Nanobody design against a Streptomyces chagasin domain protein

The target was the proteinase inhibitor I42 chagasin domain-containing protein from Streptomyces, possibly a single domain of it.

Target sequence: MGGSVGEVRVSARDSLVRVRAGDDVVVELPENPSTGYRWEITGIEGLDVTGDDHTPAPPGPAGAELVGAGGTRVLRLRAEKAGEGRLELAYRRPWEAEGENEGEYALRVTVV

Starting nanobody, numbered sequentially along the chain: EVKLVESGGGLVQPGGSLRLSCAASGSLSIFSFLGWYRQTPGKQRDLVADISSGGTPVYGDSVKGRFTISRDNTKNTVYLQMNSLKPEDTAVYYCYGQGRVGTNYWGQGTQVTVSS

Predicted starting complex, target first:
């Protein structure tokens, strides 16, 4: 198998990941922006954001749409150089003070 | 530094329509999300709508089906089409942009008043 560009997916439970230089790291976090809350990047180092979007919740059982259901924030990061990377996010409404985050996420990325 | 400037607010009767514009002084590509929040006196700001760089819209529950957000990258402008307006839509509407890292952008606000 060649050393092709890989894709490593992480979620709220993952705080550390090891990847090869040139790999993508795909961060998936729950997000319900209809309530005004968004994940905001508060720190990033050693990683480049190459994608940033929100995926709505899938349809409920039997294909029914779920009213008020949240979705997933999907961040795609590229780890270009070997070394240490980090990503820090806060889940908050944009007018609220930084110390009142509804949630926080931190990821360390070891890039080989 | 990019600035956001709103226009299109005003007085409208219930059931009427308005279109808000938010012009950015630079490229929209710096924003992960761009959109609108509103505030009535004595209350916190509420999400009205925003749209991602990929074109995915999100709406606040109270405006779903009545409001439509769109963006025009060639004019560096985001629009909010507001239909079937109700008195409870009366508020100051703020353009808001979430930059990629550590920077949030706010417009000055435009008043929308829905009253007979």
């Amino acid at each position: 198998m060649g050393g092709s560009v890989g894709e490593v997916r992480v979620s709220a439970r993952d705080s550390l990941v090891r990847v090869r230089a040139g790999d993508d790291v795909v961060v998936e976090l729950p997000e319900n922006p209809s309530t005004g809350y968004r994940w905001e990047i508060t720190g990033i180092e050693g990683l480049d954001v190459t994608g940033d979007d929100h995926t709505p919740a899938p349809p409920g059982p039997a294909g029914a749409e779920l009213v008020g259901a949240g979705g997933t924030r999907v961040l795609r990061l590229r780890a270009e150089k070997a070394g240490e990377g980090r990503l820090e996010l806060a889940y908050r409404r944009p007018w609220e003070a930084e110390g009142e985050n509804e949630g926080e996420y931190a990821l360390r990325v070891t890039v080989v | 530094e990019v600035k956001l400037v709103e226009s299109g607010g005003g007085l409208v009767q219930p059931g009427g329509s308005l279109r808000l514009s938010c012009a950015a002084s630079g490229s929209l590509s710096i924003f992960s999300f761009l959109g609108w929040y509103r505030q009535t006196p004595g209350k916190q700001r509420d999400l009205v709508a925003d749209i991602s760089s990929g074109g995915t819209p999100v709406y606040g529950d109270s405006v779903k089906g009545r409001f439509t957000i769109s963006r025009d990258n060639t004019k560096n402008t985001v629009y909010l089409q507001m239909n079937s307006l109700k008195p409870e839509d009366t508020a100051v509407y703020y353009c808001y942009g979430q930059g990629r890292v550590g920077t949030n952008y706010w417009g000055q606000g435009t008043q929308v008043t829905v009253s007979s």

All structures and effects on binding described here were computed, and none was measured.

The first mutant changed threonine 56 to tyrosine in the binder's CDR2, where the threonine had hydrogen bonded to target Asp53. Compared with the starting design, which served as the reference, it showed no real change in predicted affinity and was not kept. The ring rested against target Pro56, and binder Ser53 gained a hydrogen bond to the backbone of target Asp52, perhaps offsetting the lost bond.

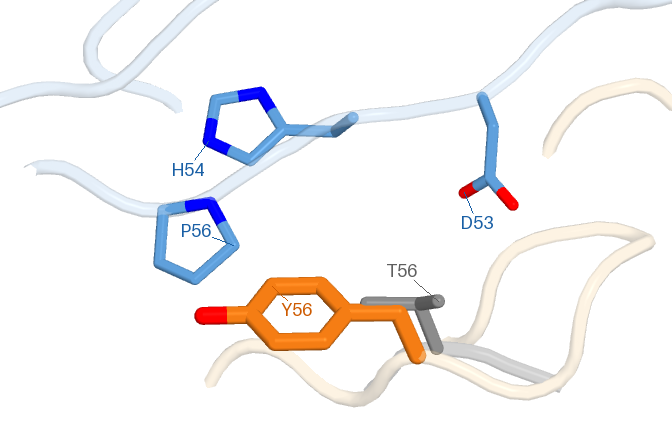
Threonine 56 to tyrosine near target Asp53, His54 and Pro56, with the old side chain in gray, the new one in orange and target residues in blue. These views use one predicted model apiece and draw its polar contacts as dashes; a bond that most other predictions lack is treated as absent in the text.

Also in CDR2, valine 58 to isoleucine lengthened a side chain that lay against target Pro33. The prediction was a probable wash, and the reference stood. Isoleucine reached target His54 as well, but that added contact apparently counted for little.

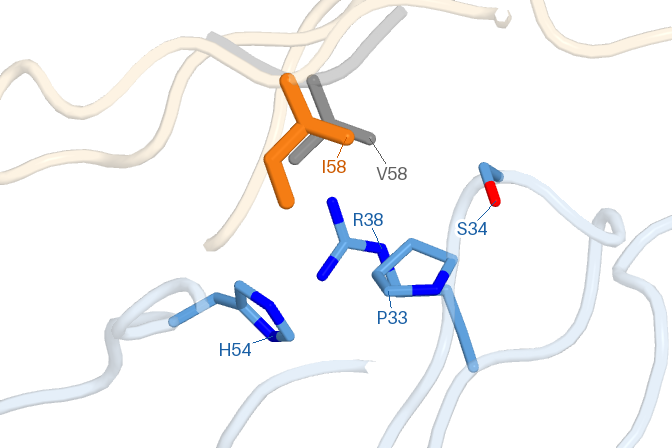
Valine 58 to isoleucine beside target Pro33, Ser34, Arg38 and His54.

Aspartate 50 to proline replaced the CDR2 residue that formed a salt bridge with target Arg38. This lowered predicted affinity sharply and was dropped. The complex could not be modelled reliably. Losing the charge pair is a likely cause, and proline may also have strained the binder's backbone.

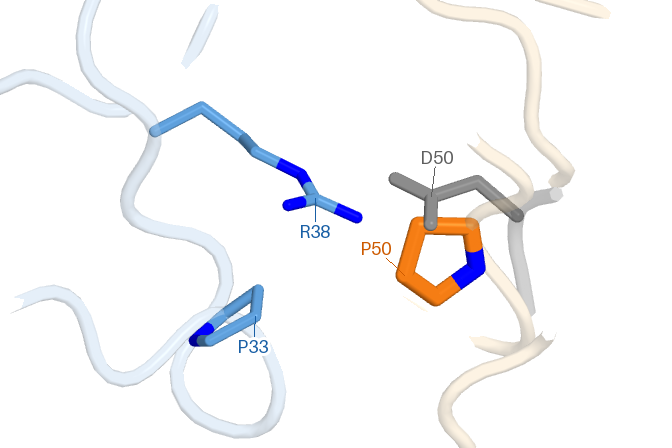
Aspartate 50 to proline, laid onto the reference pose near target Pro33 and Arg38.

Threonine 56 to isoleucine removed the hydroxyl that bonded to target Asp53. Predicted affinity matched that of the reference, which stayed in place. Like tyrosine, isoleucine touched target Pro56 instead, suggesting that a polar or a nonpolar contact served about equally here.

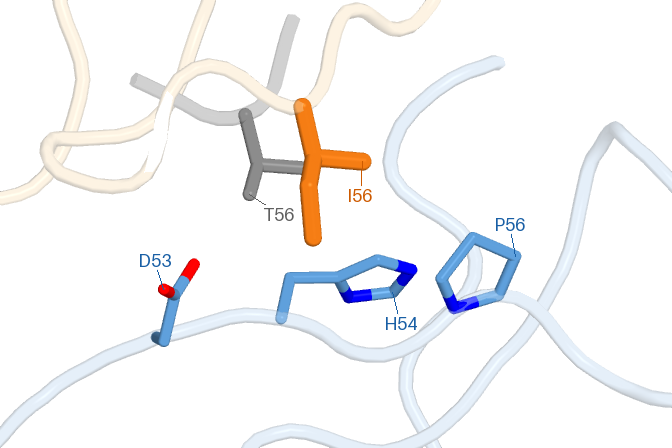
Threonine 56 to isoleucine near target Asp53, His54 and Pro56.

In CDR3, asparagine 104 to arginine altered a hydrogen bond partner of target Glu40. The computed verdict was a probable improvement, and this mutant became the reference. Arginine made a salt bridge with Glu40, lay against target Pro94 and hydrogen bonded to the backbone of target Pro94 and Glu96. Its reach and multiple donor groups presumably outweighed the nearby positive charge of target Arg92.

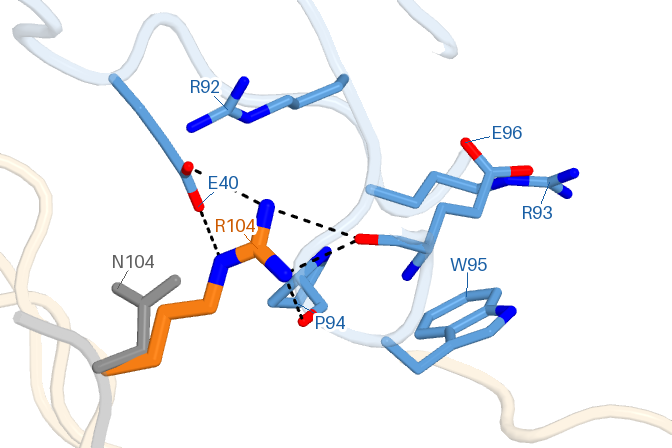
Asparagine 104 to arginine among target Glu40, Arg92, Pro94 and Glu96.

The next mutant combined tyrosine 96 to aspartate with arginine 100 to leucine, both in CDR3. The tyrosine had rested on target Pro94, while the arginine only grazed target Ile41, Val49, Gly51 and Asp52. Together the changes cut predicted affinity severely and were discarded. No dependable binding arrangement emerged. Putting a charge where a ring had met proline seemed the likelier problem, but neither change was tested alone.

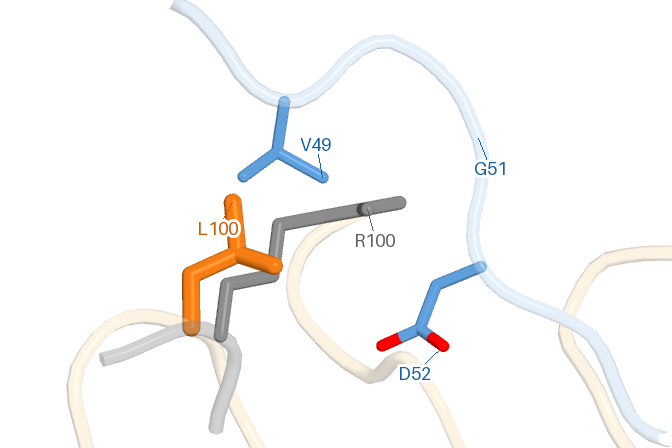
Arginine 100 to leucine near target Val49, Gly51 and Asp52.

Aspartate 50 to tryptophan was paired with glutamine 98 to asparagine in CDR3, altering the salt bridge partner of target Arg38 and a hydrogen bond partner of target Arg73. Against the reference, this binder showed a loss of predicted affinity and was set aside. Tryptophan touched target Pro33, Arg38 and His54, while asparagine found no consistent partner. The added surface apparently did not repay the two lost polar interactions.

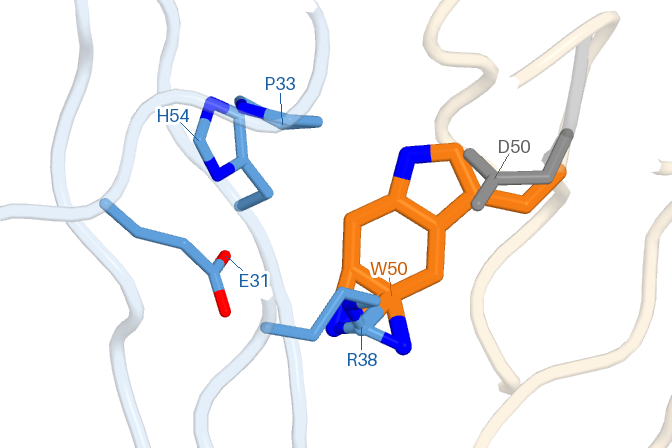
Aspartate 50 to tryptophan beside target Glu31, Pro33, Arg38 and His54.

In CDR1, serine 32 to phenylalanine replaced a small residue that touched and hydrogen bonded to target Asp52. The prediction was a probable impairment, so the reference stood. The ring met target Val49 and Asp52 without the hydrogen bond. Binder Val101 gained contacts with target Ile41 and Thr42, but binder Phe33 lost target His54 and binder Thr56 lost target Pro56, so the bulk may have unsettled the surrounding fit.

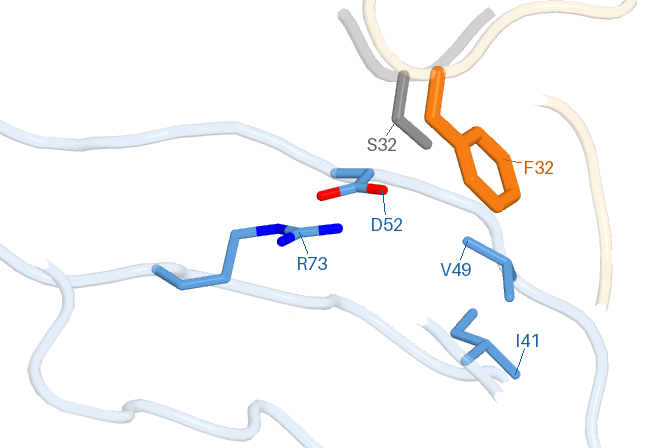
Serine 32 to phenylalanine near target Ile41, Val49, Asp52 and Arg73.

Tyrosine 96 to methionine and valine 101 to leucine changed the CDR3 residues lying against target Pro94 and Ile44, respectively. The pair greatly reduced predicted affinity and was not kept. With no trustworthy model of the complex, the cause remained unclear, although this was another large loss in a mutant lacking the Tyr96 ring.

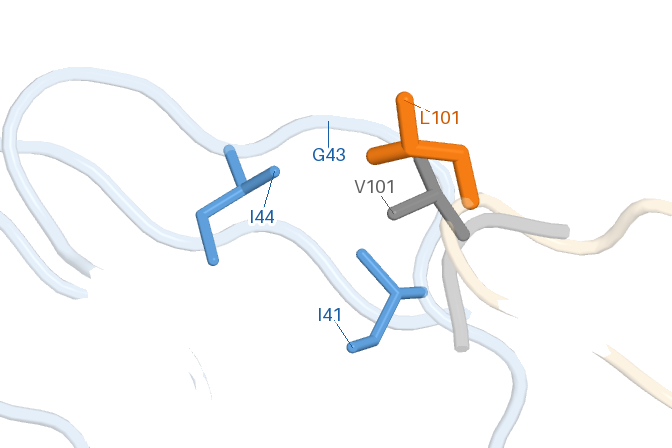
Valine 101 to leucine near target Ile41, Gly43 and Ile44.

Glutamine 98 to asparagine was then made alone, shortening the side chain that bonded to target Arg73. Predicted affinity was about level with the reference, which was retained. Asparagine settled against target Glu40, and binder Gly54 gained a backbone hydrogen bond with target Asp52. The bond to Arg73 thus looked dispensable, pointing to Trp50 as the main liability in the earlier pair.

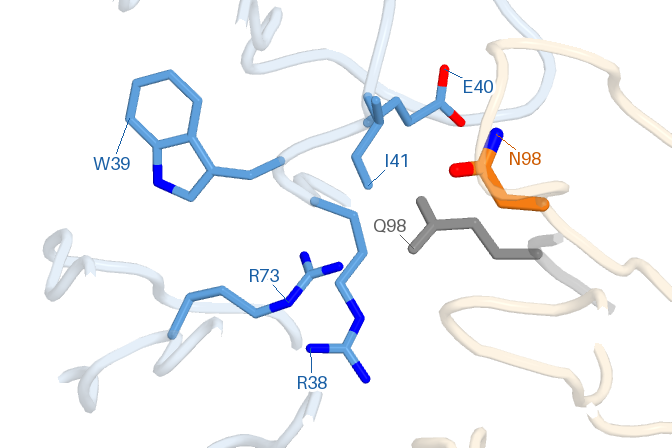
Glutamine 98 to asparagine near target Arg38, Glu40, Ile41 and Arg73.

Serine 32 to arginine put a long, charged residue in place of the hydrogen bond partner of target Asp52. It was computed to be a probable wash and was not adopted. Arginine lay along target Ile41 and Val49 without pairing with Asp52. The surrounding contacts shifted much as they had with phenylalanine, so those shifts and the lost bond did not by themselves explain the phenylalanine result.

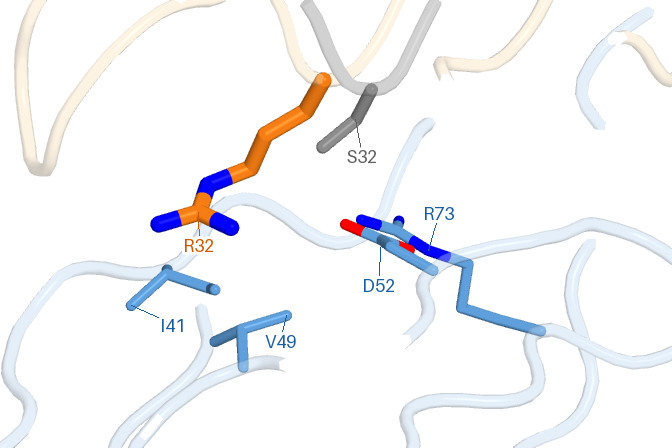
Serine 32 to arginine near target Ile41, Val49, Asp52 and Arg73.

Phenylalanine 33 to glutamate replaced a CDR1 ring that contacted target Arg38, His54 and Arg73. This lowered predicted affinity, and the reference stood. Glutamate formed salt bridges with both arginines but sat close to target Glu31. That repulsion, and the cost of stripping water from a carboxylate, may have outweighed the new pairs.

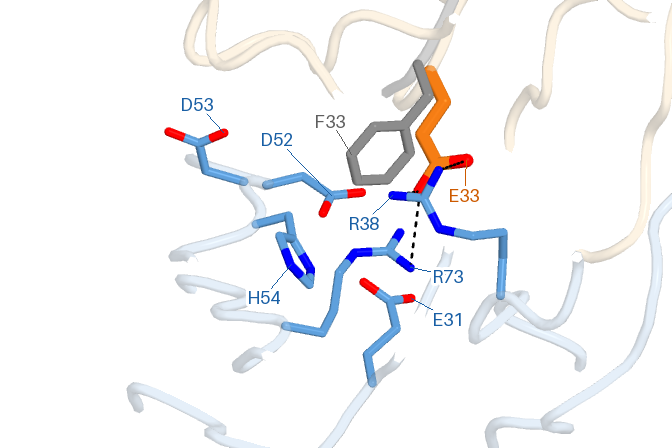
Phenylalanine 33 to glutamate among target Glu31, Arg38, Asp52 and Arg73.

Tyrosine 96 to asparagine came with glycine 102 to tyrosine in CDR3. The original tyrosine had lain on target Pro94, and the glycine had shared a backbone hydrogen bond with target Ile41. Relative to the reference, the mutant lost predicted affinity and was dropped. Tyr102 kept the backbone bond, touched target Ile41 and Thr42, and hydrogen bonded to target Glu98, whereas Asn96 hardly reached Pro94. Losing the ring at position 96 was the more plausible cause, though it was not isolated.

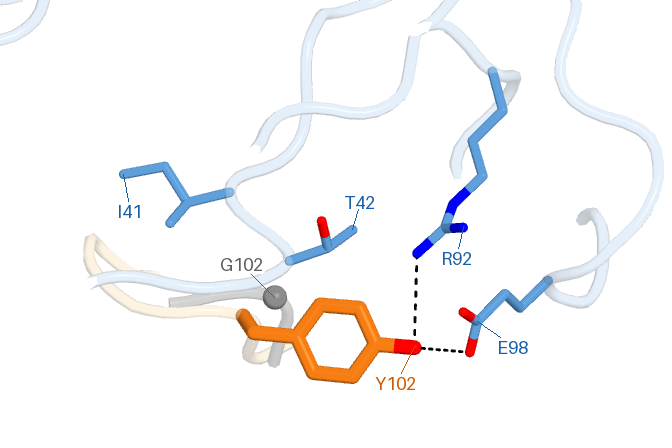
Glycine 102 to tyrosine near target Ile41, Thr42, Arg92 and Glu98.

Aspartate 50 to tyrosine put a neutral ring in place of the salt bridge partner of target Arg38. The prediction was a probable impairment, and the change was not kept. The modelled placement was too uncertain to interpret, but the result fitted a need for negative charge here.

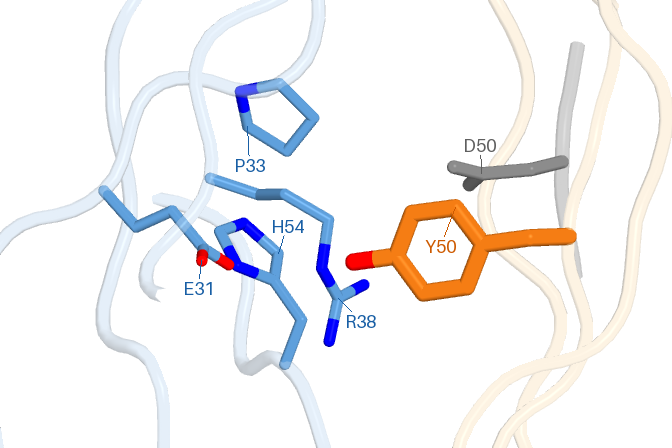
Aspartate 50 to tyrosine near target Glu31, Pro33, Arg38 and His54.

Serine 32 to phenylalanine was next combined with phenylalanine 33 to arginine. The serine had bonded to target Asp52, and the original phenylalanine had touched target Arg38, His54 and Arg73. The pair raised predicted affinity and became the reference. Phe32 lay against target Ile41 and Val49, while Arg33 formed a salt bridge with Asp52 despite the nearby target Arg38 and Arg73. Binder Tyr96 also gained a hydrogen bond to target Glu40. Since Phe32 alone had been unfavorable, Arg33 probably tipped the balance by giving Asp52 a new partner, though it may have needed Phe32 to do so.

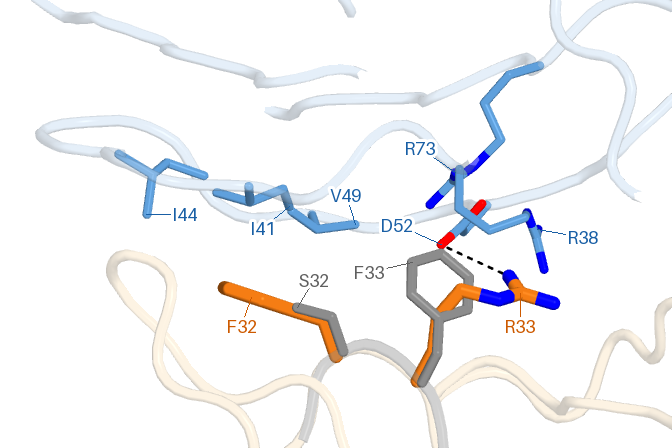
Serine 32 to phenylalanine and phenylalanine 33 to arginine near target Ile41, Val49, Asp52 and Arg73, with the old binder laid onto the new pose.

Aspartate 50 to tryptophan was made alone on this reference, again replacing the charge that paired with target Arg38. The mutant showed a large loss of predicted affinity and was discarded. No credible complex was obtained. As with the other replacements here, the missing salt bridge was the simplest explanation.

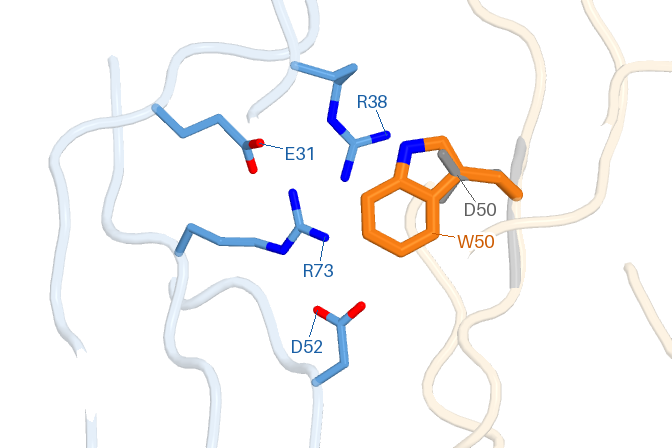
Aspartate 50 to tryptophan, laid onto the reference pose near target Glu31, Arg38, Asp52 and Arg73.

Valine 58 to tyrosine enlarged the CDR2 side chain resting on target Pro33. The computed outcome was a probable improvement, and the change was kept. Tyrosine contacted target Pro33 and His54, while binder Leu47 gained a contact with target Arg38. Hydrogen bonds from binder Thr56 to target Asp53 and from binder Gly102 to target Ile41 were lost. Isoleucine had reached Pro33 and His54 without benefit on an earlier reference, so a broad, flat ring may have suited these two cyclic side chains better.

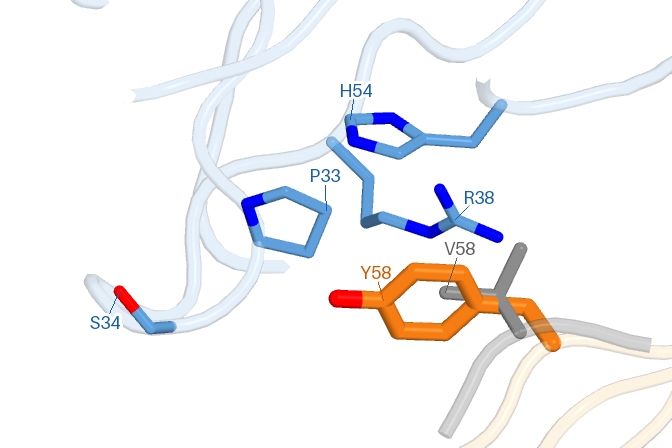
Valine 58 to tyrosine beside target Pro33, Ser34, Arg38 and His54.

That mutant was the best design overall. It carried Phe32, Arg33, Tyr58 and Arg104, had a confidently modelled interface, and was predicted to bind far better than the starting nanobody.

Final sequence: EVKLVESGGGLVQPGGSLRLSCAASGSLSIFFRLGWYRQTPGKQRDLVADISSGGTPYYGDSVKGRFTISRDNTKNTVYLQMNSLKPEDTAVYYCYGQGRVGTRYWGQGTQVTVSS

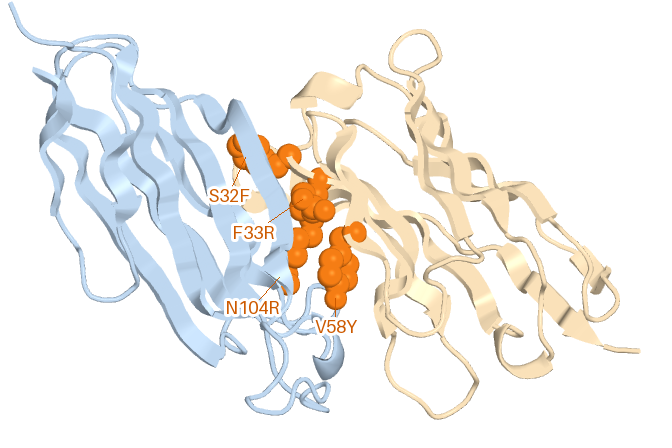
The final complex, with the target in pale blue, the binder in pale orange and the side chains that differ from the start as orange spheres.

The predictions favored keeping binder Asp50 opposite target Arg38, since proline, tyrosine and tryptophan all did worse there. They also favored aromatic cover for target Pro94 and Trp95, supplied by Tyr96 at the proline and by framework Tyr37 and Trp106 at both. Every mutant lacking Tyr96 lost predicted affinity, though each had a second change. Framework Gln44 and Arg45 also met Trp95, but no framework position was varied.

Around these anchors, the models preferred an aromatic ring at binder position 58 against target Pro33 and His54, and Phe32 against target Ile41 and Val49 when accompanied by Arg33 paired with target Asp52. Arginine was favored at position 104, where it kept its bonds to the backbone of target Pro94 and Glu96 in the final model, though not its salt bridge with target Glu40. Positions 56 and 98 tolerated the single changes tried. The predictions argued against glutamate at position 33, against phenylalanine at position 32 without Arg33, and above all against giving up Asp50.